# Substitutions in an antibody Fv modelled against a DUF6881 protein

The target was a DUF6881 domain-containing protein from Oscillibacter, possibly a single domain of it. The binding site spanned several strands, neighbouring loops and a helical face.

Target sequence: MRYYMIQWQPEADDDPVRMYLELSDDGLTAYRRLEMYQNGIYAALEEPAPADLSTLTGEGERMILSASQFNEVWHQTRELPDGLMGLFF

Starting Fv: VH: EVQLVESGGGLVQPGGSLRLSCAASEFDILLDSESWVRQAPGKGLEWVSVIWFEWLTYYADSVKGRFTISRDNSKNTLYLQMNSLRAEDTGVYYCARERFGALVYWGQGTLVTVSS VL: DIQMTQSPSSLSASVGDRVTITCQASQDIKYFLNWYQQKPGKAPKLLIFDSSKLHTGVPSRFSASGSGTDFTFTISSLQPEDIATYYCHQRNKYPRTFGQGTRLEIK

Here is the predicted structure of the unmutated complex.
Amino acid sequence: MRYYMIQWQPEADDDPVRMYLELSDDGLTAYRRLEMYQNGIYAALEEPAPADLSTLTGEGERMILSASQFNEVWHQTRELPDGLMGLFF
Amino acid sequence: EVQLVESGGGLVQPGGSLRLSCAASEFDILLDSESWVRQAPGKGLEWVSVIWFEWLTYYADSVKGRFTISRDNSKNTLYLQMNSLRAEDTGVYYCARERFGALVYWGQGTLVTVSS
Amino acid sequence: DIQMTQSPSSLSASVGDRVTITCQASQDIKYFLNWYQQKPGKAPKLLIFDSSKLHTGVPSRFSASGSGTDFTFTISSLQPEDIATYYCHQRNKYPRTFGQGTRLEIK
Repeated sequence: MRYYMIQWQPEADDDPVRMYLELSDDGLTAYRRLEMYQNGIYAALEEPAPADLSTLTGEGERMILSASQFNEVWHQTRELPDGLMGLFF
Repeated sequence: EVQLVESGGGLVQPGGSLRLSCAASEFDILLDSESWVRQAPGKGLEWVSVIWFEWLTYYADSVKGRFTISRDNSKNTLYLQMNSLRAEDTGVYYCARERFGALVYWGQGTLVTVSS
Repeated sequence: DIQMTQSPSSLSASVGDRVTITCQASQDIKYFLNWYQQKPGKAPKLLIFDSSKLHTGVPSRFSASGSGTDFTFTISSLQPEDIATYYCHQRNKYPRTFGQGTRLEIK
């Protein structure tokens, strides 16, 4: 698995400002994806999907994460499901 | 225990510059952002700026183009470079740590006085 | 920018009274509103996040509700230690904005 944080200066107010990404080693499948918005909402996606790291990054900047770094973010954002997990958008 | 300690406040003339620092005991670059919030004497709170990681920044309109927020992750230190200072910039400047949209941890504040 | 308007600007009440403060946003902020308490000479302190959720260690006499543009903060039975200025704060968009504050005094 490969893990990234991608961060953008958004063009629209409802665009994500940050994404945390879990990819397969070949980079062709995204397993977990977590998008953060300027209102502090995290929207999670767990369905495996075709992926392209270049397309997902776009004009953003990437930081490589360890598995433990990604999992810590994932678990902390899920421990606050009512207001902070993006369950309500 | 998160500890935030501001420094660098003082007296400065209009048009002058000042650099504030905020030393932190810990910082989670993946979940935390750091903000400056100010309060003029006898007035309410005014949000000033935030930084996410090293470069994603937002500013209040009243300070855009004059103030620059920055962070040195190797030193766990937040900065606010204040240029072209005006009398209305007078106040106590707090650093605060935001997580999940809430300013949970606050420093004690440092006083900035801009006086002709 | 999103304007936050608090009412009243100041309030005087007796120990044991129910106190209500309102906050109105100039546009829809959903539930993305926090309440802060500031005692004289001290930094602000988070009381309530996401419109209605008590922060850890906050006494149960504090409560709040609302969504959209209209928000209410309540102290069910005022205590002497509740003398402070109270602020609402929207986090729906940057720039973040505070209400002008409500100064609460004991009669």

Binder residues are marked HC (heavy chain) or LC (light chain), and unmarked residues belong to the target. Numbering is sequential along each chain. All structures and binding effects were predicted rather than measured, and may be mistaken. Each mutant was built on, and compared with, the running best.

## HC F53N

HC F53N, in CDR-H2, strengthened the modelled interaction. The phenylalanine had rested against M5 and M63, whereas the asparagine only grazed them and polar Q7, R18 and E61. HC T57 gained a backbone hydrogen bond to Q9, although HC L30 lost contact with L65. A smaller, polar residue may have let the loop settle against the strands. This mutant became the running best.

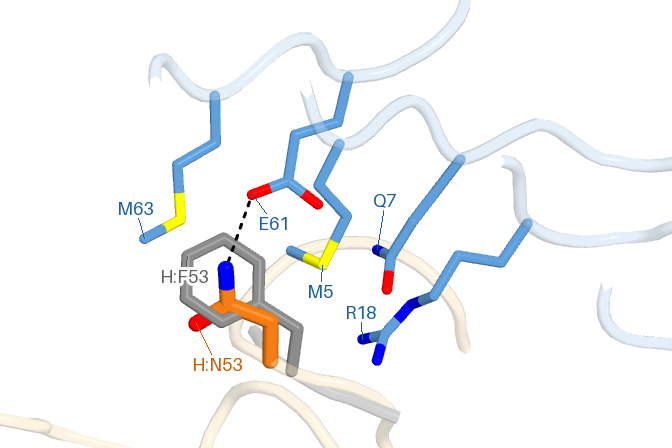
HC F53N is shown near M5, Q7, R18, E61 and M63, with the old side chain gray, the new one orange and target residues blue. Here and below, any dashes link polar atoms that lie close in one sampled model; the description keeps to bonds found in a majority of the models.

## HC T57V

HC T57V, in CDR-H2, left computed binding about the same. Replacing the hydroxyl with a methyl removed this position's backbone hydrogen bond to Q9, but HC W55 formed one instead. A hydrogen bond to Q7 likewise passed from HC W52 to HC N53, suggesting that the exchanges balanced. The substitution was not kept.

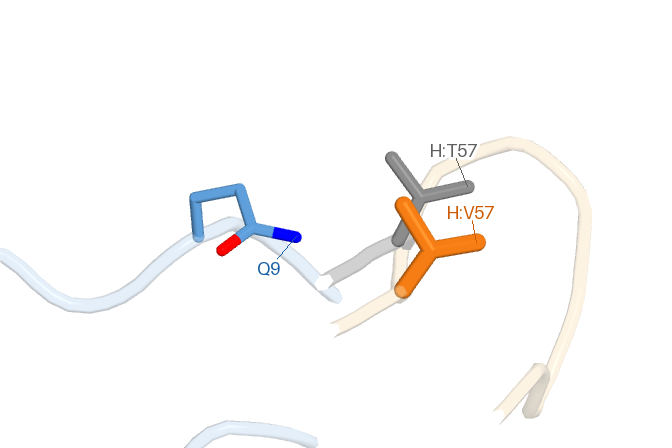
HC T57V is shown beside Q9.

## HC N53F + HC R99K + LC R91K

HC N53F + HC R99K + LC R91K underperformed in silico. The restored phenylalanine met M63, HC K99 in CDR-H3 hydrogen-bonded to Q76, and LC K91 in CDR-L3 retained the bond to the N39 backbone. However, HC T57 lost its Q9 bond and HC L56 left V17. Reversing the first substitution was a plausible, unisolated cause.

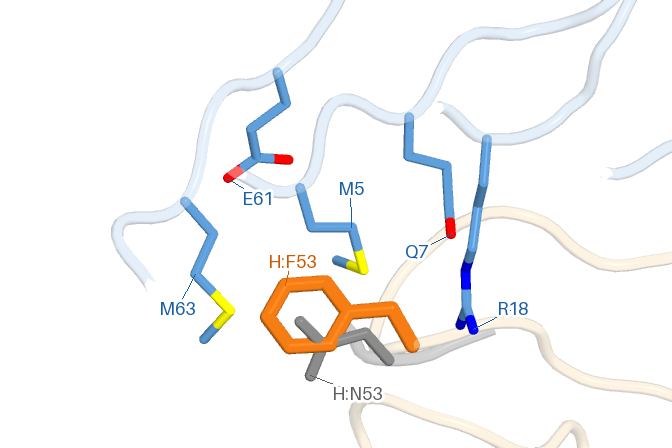
HC N53F is shown with M5, Q7, R18, E61 and M63.

## HC L30W + HC L31F + HC Y58I + HC G101S

With HC L30W + HC L31F + HC Y58I + HC G101S, the modelled interface deteriorated sharply, and no reliable pose emerged. Both CDR-H1 leucines had lain against the helix around V73, and the HC L30 backbone had bonded to R18 and Y20. Aromatic rings may have crowded this patch. The other two positions had made little or no contact.

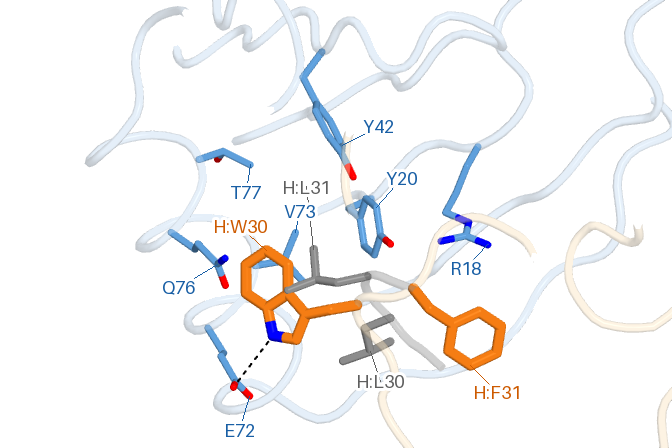
HC L30W + HC L31F is shown with R18, Y20, V73 and Q76.

## HC E34D + LC S51A + LC R96W

Computed binding fell steeply with HC E34D + LC S51A + LC R96W, leaving the pose uncertain. Only LC R96, in CDR-L3, had made steady contact, hydrogen-bonding to the Q38 backbone. Tryptophan lacks arginine's reach and flexibility, making that substitution the likeliest suspect.

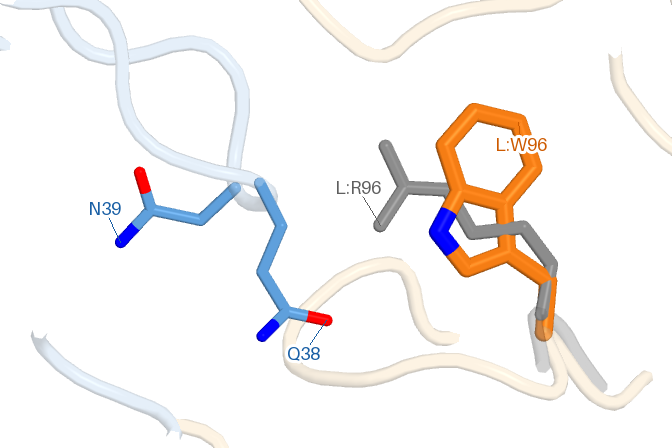
LC R96W is shown near Q38 and N39, with the mutant laid onto the earlier pose.

## HC F100T

HC F100T, in CDR-H3, made the modelled interaction much weaker. The phenylalanine had packed against Y42 and L80. Threonine instead contacted L84 and M85 and bonded to the M85 backbone, while HC W52 lost its Q7 bond. These contacts apparently could not replace a large hydrophobic ring against Y42.

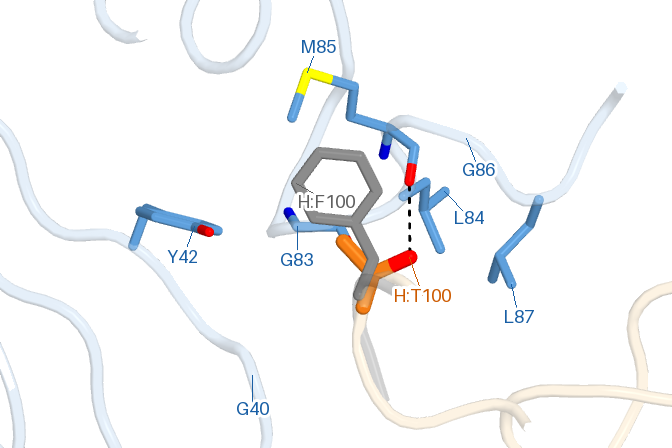
HC F100T is shown with Y42, L84 and M85.

## HC E34D + HC Y58F + LC R91K

HC E34D + HC Y58F + LC R91K outperformed the running best in silico. In CDR-H2, HC Y58 had only brushed P10, but phenylalanine packed against it, a favorable ring-on-proline pairing. HC L31 also reached Y42. HC D34 made no steady contact, and LC K91 gave up the N39 hydrogen bond. Better hydrophobic packing may explain the gain, though no substitution was isolated. All three were carried forward.

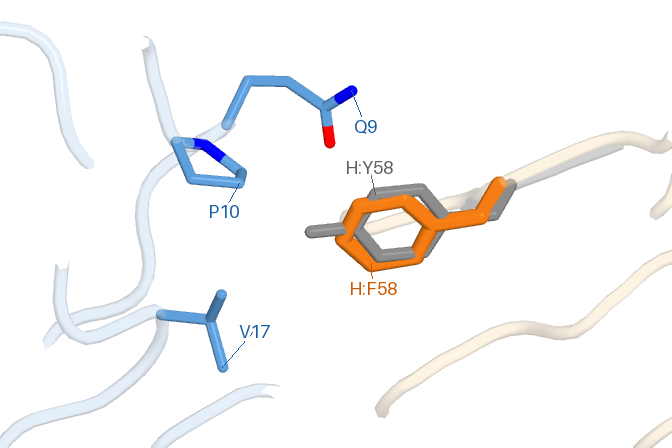
HC Y58F is shown with Q9, P10 and V17.

## HC I29P + HC F58Y + LC K91R + LC K93N

HC I29P + HC F58Y + LC K91R + LC K93N sent computed binding far down, with no dependable pose. Proline, which lacks a backbone NH, could have disrupted the hydrogen bond between HC I29 in CDR-H1 and R18. Asparagine removed the charge that LC K93 had paired with D13. The other two substitutions restored residues previously compatible with a pose.

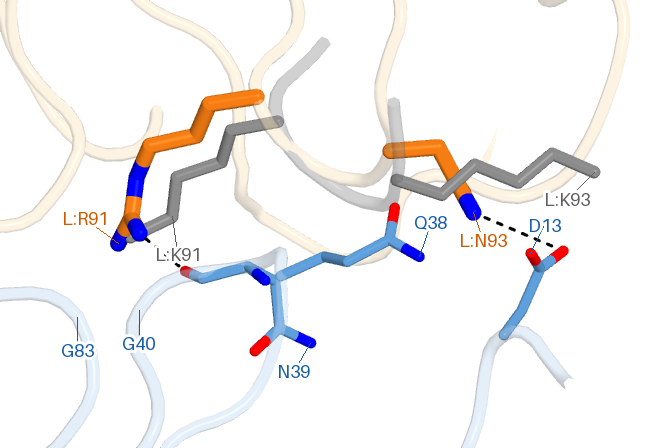
LC K91R + LC K93N is shown near D13, Q38 and N39.

## LC K30Y + LC D50W + LC N92L + LC K93L

LC K30Y + LC D50W + LC N92L + LC K93L greatly weakened the modelled interaction. LC Y30 in CDR-L1 reached F89, and LC W50 in CDR-L2 met P81 and L84, but the pose shifted and HC L31 left Y42. LC L92 remained peripheral, while LC L93 touched D13 without a salt bridge. The added hydrophobic contacts seemingly did not offset these losses.

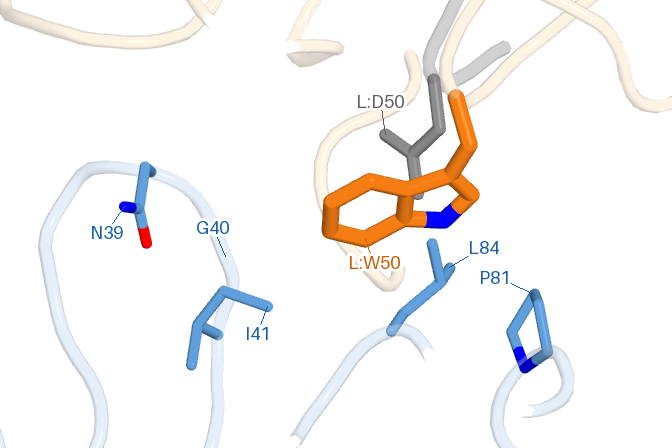
LC D50W is shown with I41, P81 and L84.

## LC K91R + LC N92S + LC K93S + LC R96W

The modelled interface deteriorated severely with LC K91R + LC N92S + LC K93S + LC R96W, all in CDR-L3. The Fv could not be placed reliably. The first two positions had been marginal, so removing both the salt-bridge partner of D13 and the arginine bonded to Q38 probably mattered more.

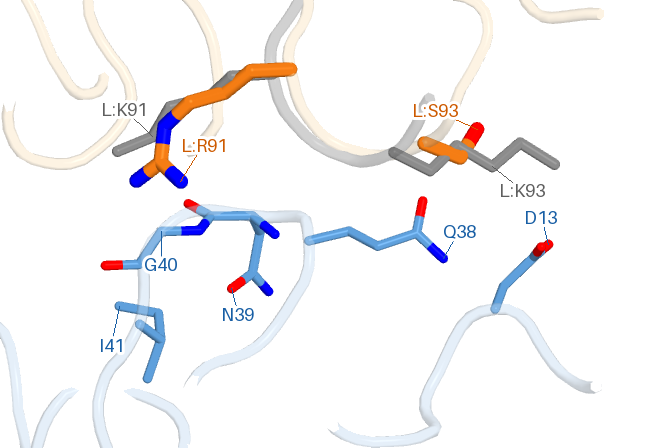
LC K91R + LC K93S is shown near D13, Q38 and N39, with the mutant laid onto the earlier pose.

## HC L30F + LC F32I + LC K91Q + LC K93F

HC L30F + LC F32I + LC K91Q + LC K93F underperformed by a wide margin in silico and yielded no trustworthy pose. The substitutions enlarged the leucine beside Q69 and V73, removed the CDR-L1 ring lying on N39 and I41, and neutralized two CDR-L3 lysines, including the partner of D13. Their effects could not be separated.

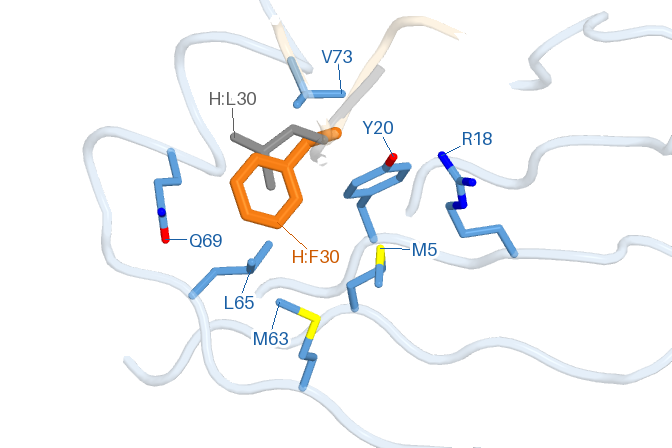
HC L30F is shown with R18, Y20, Q69 and V73.

## HC W52Y

Computed binding was essentially unchanged by HC W52Y, in CDR-H2. Tryptophan had contacted R18 and M36 and made a backbone hydrogen bond to Q7. Tyrosine kept only the M36 contact, suggesting that a smaller aromatic ring sufficed. The running best stayed as it was.

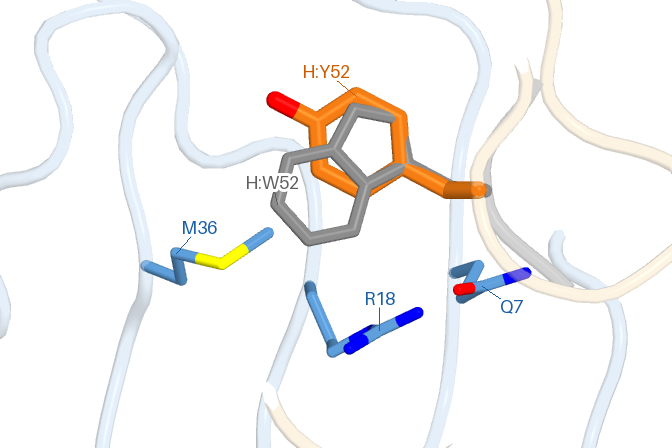
HC W52Y is shown with Q7, R18 and M36.

## HC D28N + HC W52Y + HC N53S + LC N92R

With HC D28N + HC W52Y + HC N53S + LC N92R, the modelled interface improved. HC S53 hydrogen-bonded to Q7, and LC R92 formed a salt bridge with D14, where both asparagines had made only glancing contacts. HC Y52 lay against R18 and M36, and HC N28 in CDR-H1 skimmed E72. HC L30 gained M5, while HC I29 lost M63 and HC L31 lost Y42. Since HC W52Y alone had been neutral, the new polar pairings were plausible contributors. All four substitutions were kept.

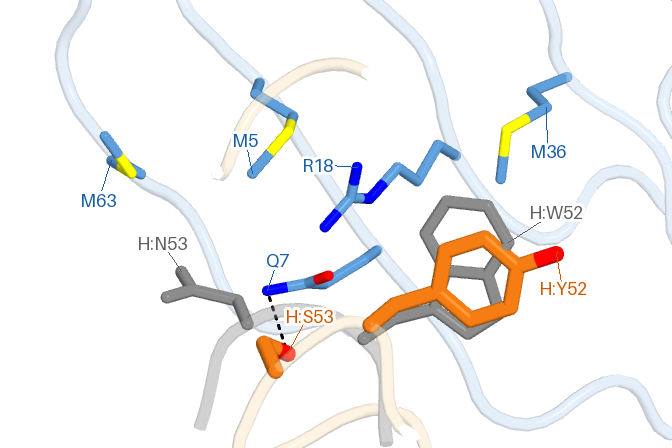
HC W52Y + HC N53S is shown with Q7, R18 and M36.

## HC L31F + HC F100S + LC R92K + LC K93R

HC L31F + HC F100S + LC R92K + LC K93R lowered computed binding drastically. The pose shifted, and although HC F31 added contacts with E72 and L87, HC S100 abandoned Y42 and T77 for F88. LC K92 lost the D14 salt bridge, whereas LC R93 preserved the one to D13. The result echoed HC F100T, again implicating loss of the ring.

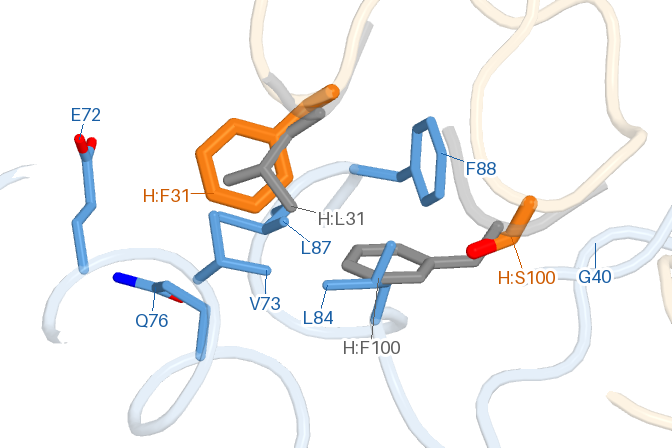
HC L31F + HC F100S is shown with E72, V73, Q76, L87 and F88.

## HC L30I + HC Y52R + HC L56F + LC R96N

The modelled interaction became far weaker with HC L30I + HC Y52R + HC L56F + LC R96N, and no credible pose remained. Branching near the backbone may have disturbed the fit of HC L30, and HC R52 risked repulsion from R18. HC F56 added bulk beside Q7 and V17, while LC N96 was probably too short to reach Q38. None was isolated.

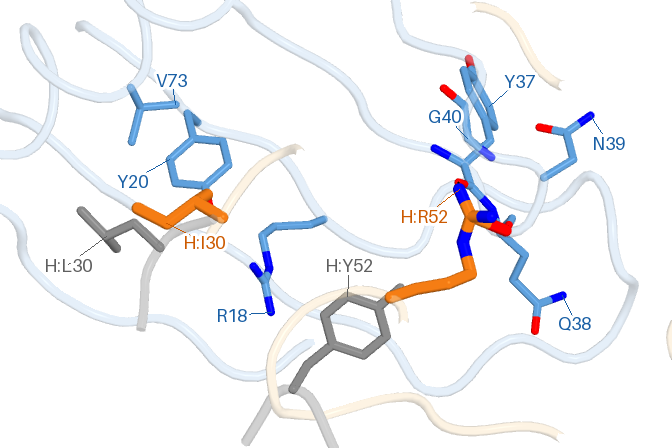
HC L30I + HC Y52R is shown with R18, Y20 and V73.

## Final design and target preferences

The best design carried HC D28N + HC E34D + HC W52Y + HC F53S + HC Y58F + LC R91K + LC N92R. It far outperformed the starting Fv in silico, and its interface was predicted with confidence.

Final Fv: VH: EVQLVESGGGLVQPGGSLRLSCAASEFNILLDSDSWVRQAPGKGLEWVSVIYSEWLTFYADSVKGRFTISRDNSKNTLYLQMNSLRAEDTGVYYCARERFGALVYWGQGTLVTVSS VL: DIQMTQSPSSLSASVGDRVTITCQASQDIKYFLNWYQQKPGKAPKLLIFDSSKLHTGVPSRFSASGSGTDFTFTISSLQPEDIATYYCHQKRKYPRTFGQGTRLEIK

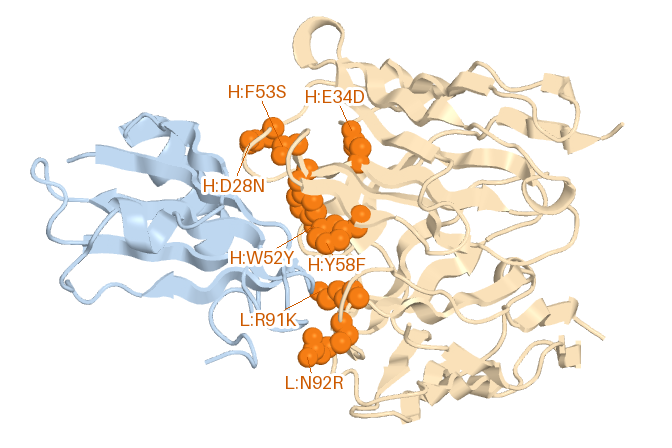
The final complex is shown with the target pale blue, the binder pale orange and side chains differing from the start as orange spheres.

The predictions favored a large hydrophobic ring at HC 100 against Y42, and leucines at HC 30 and HC 31 against the V73 helix, with the CDR-H1 backbone bonded to R18 and Y20. In CDR-H2, they favored tryptophan or tyrosine at HC 52 over M36, a small polar residue at HC 53 near Q7, and phenylalanine at HC 58 on P10. In CDR-L3, they favored arginine at LC 92 and a positive charge at LC 93, facing D14 and D13, with LC R96 bonded to the Q38 backbone.

Changes to avoid, on these predictions, were shrinking HC F100, placing aromatics at HC 30, HC 31 or HC 53, neutralizing LC K93 and replacing LC R96. Only the preferences at HC 52, HC 53 and HC 100 had support from single substitutions, and the rest were inferred from combinations.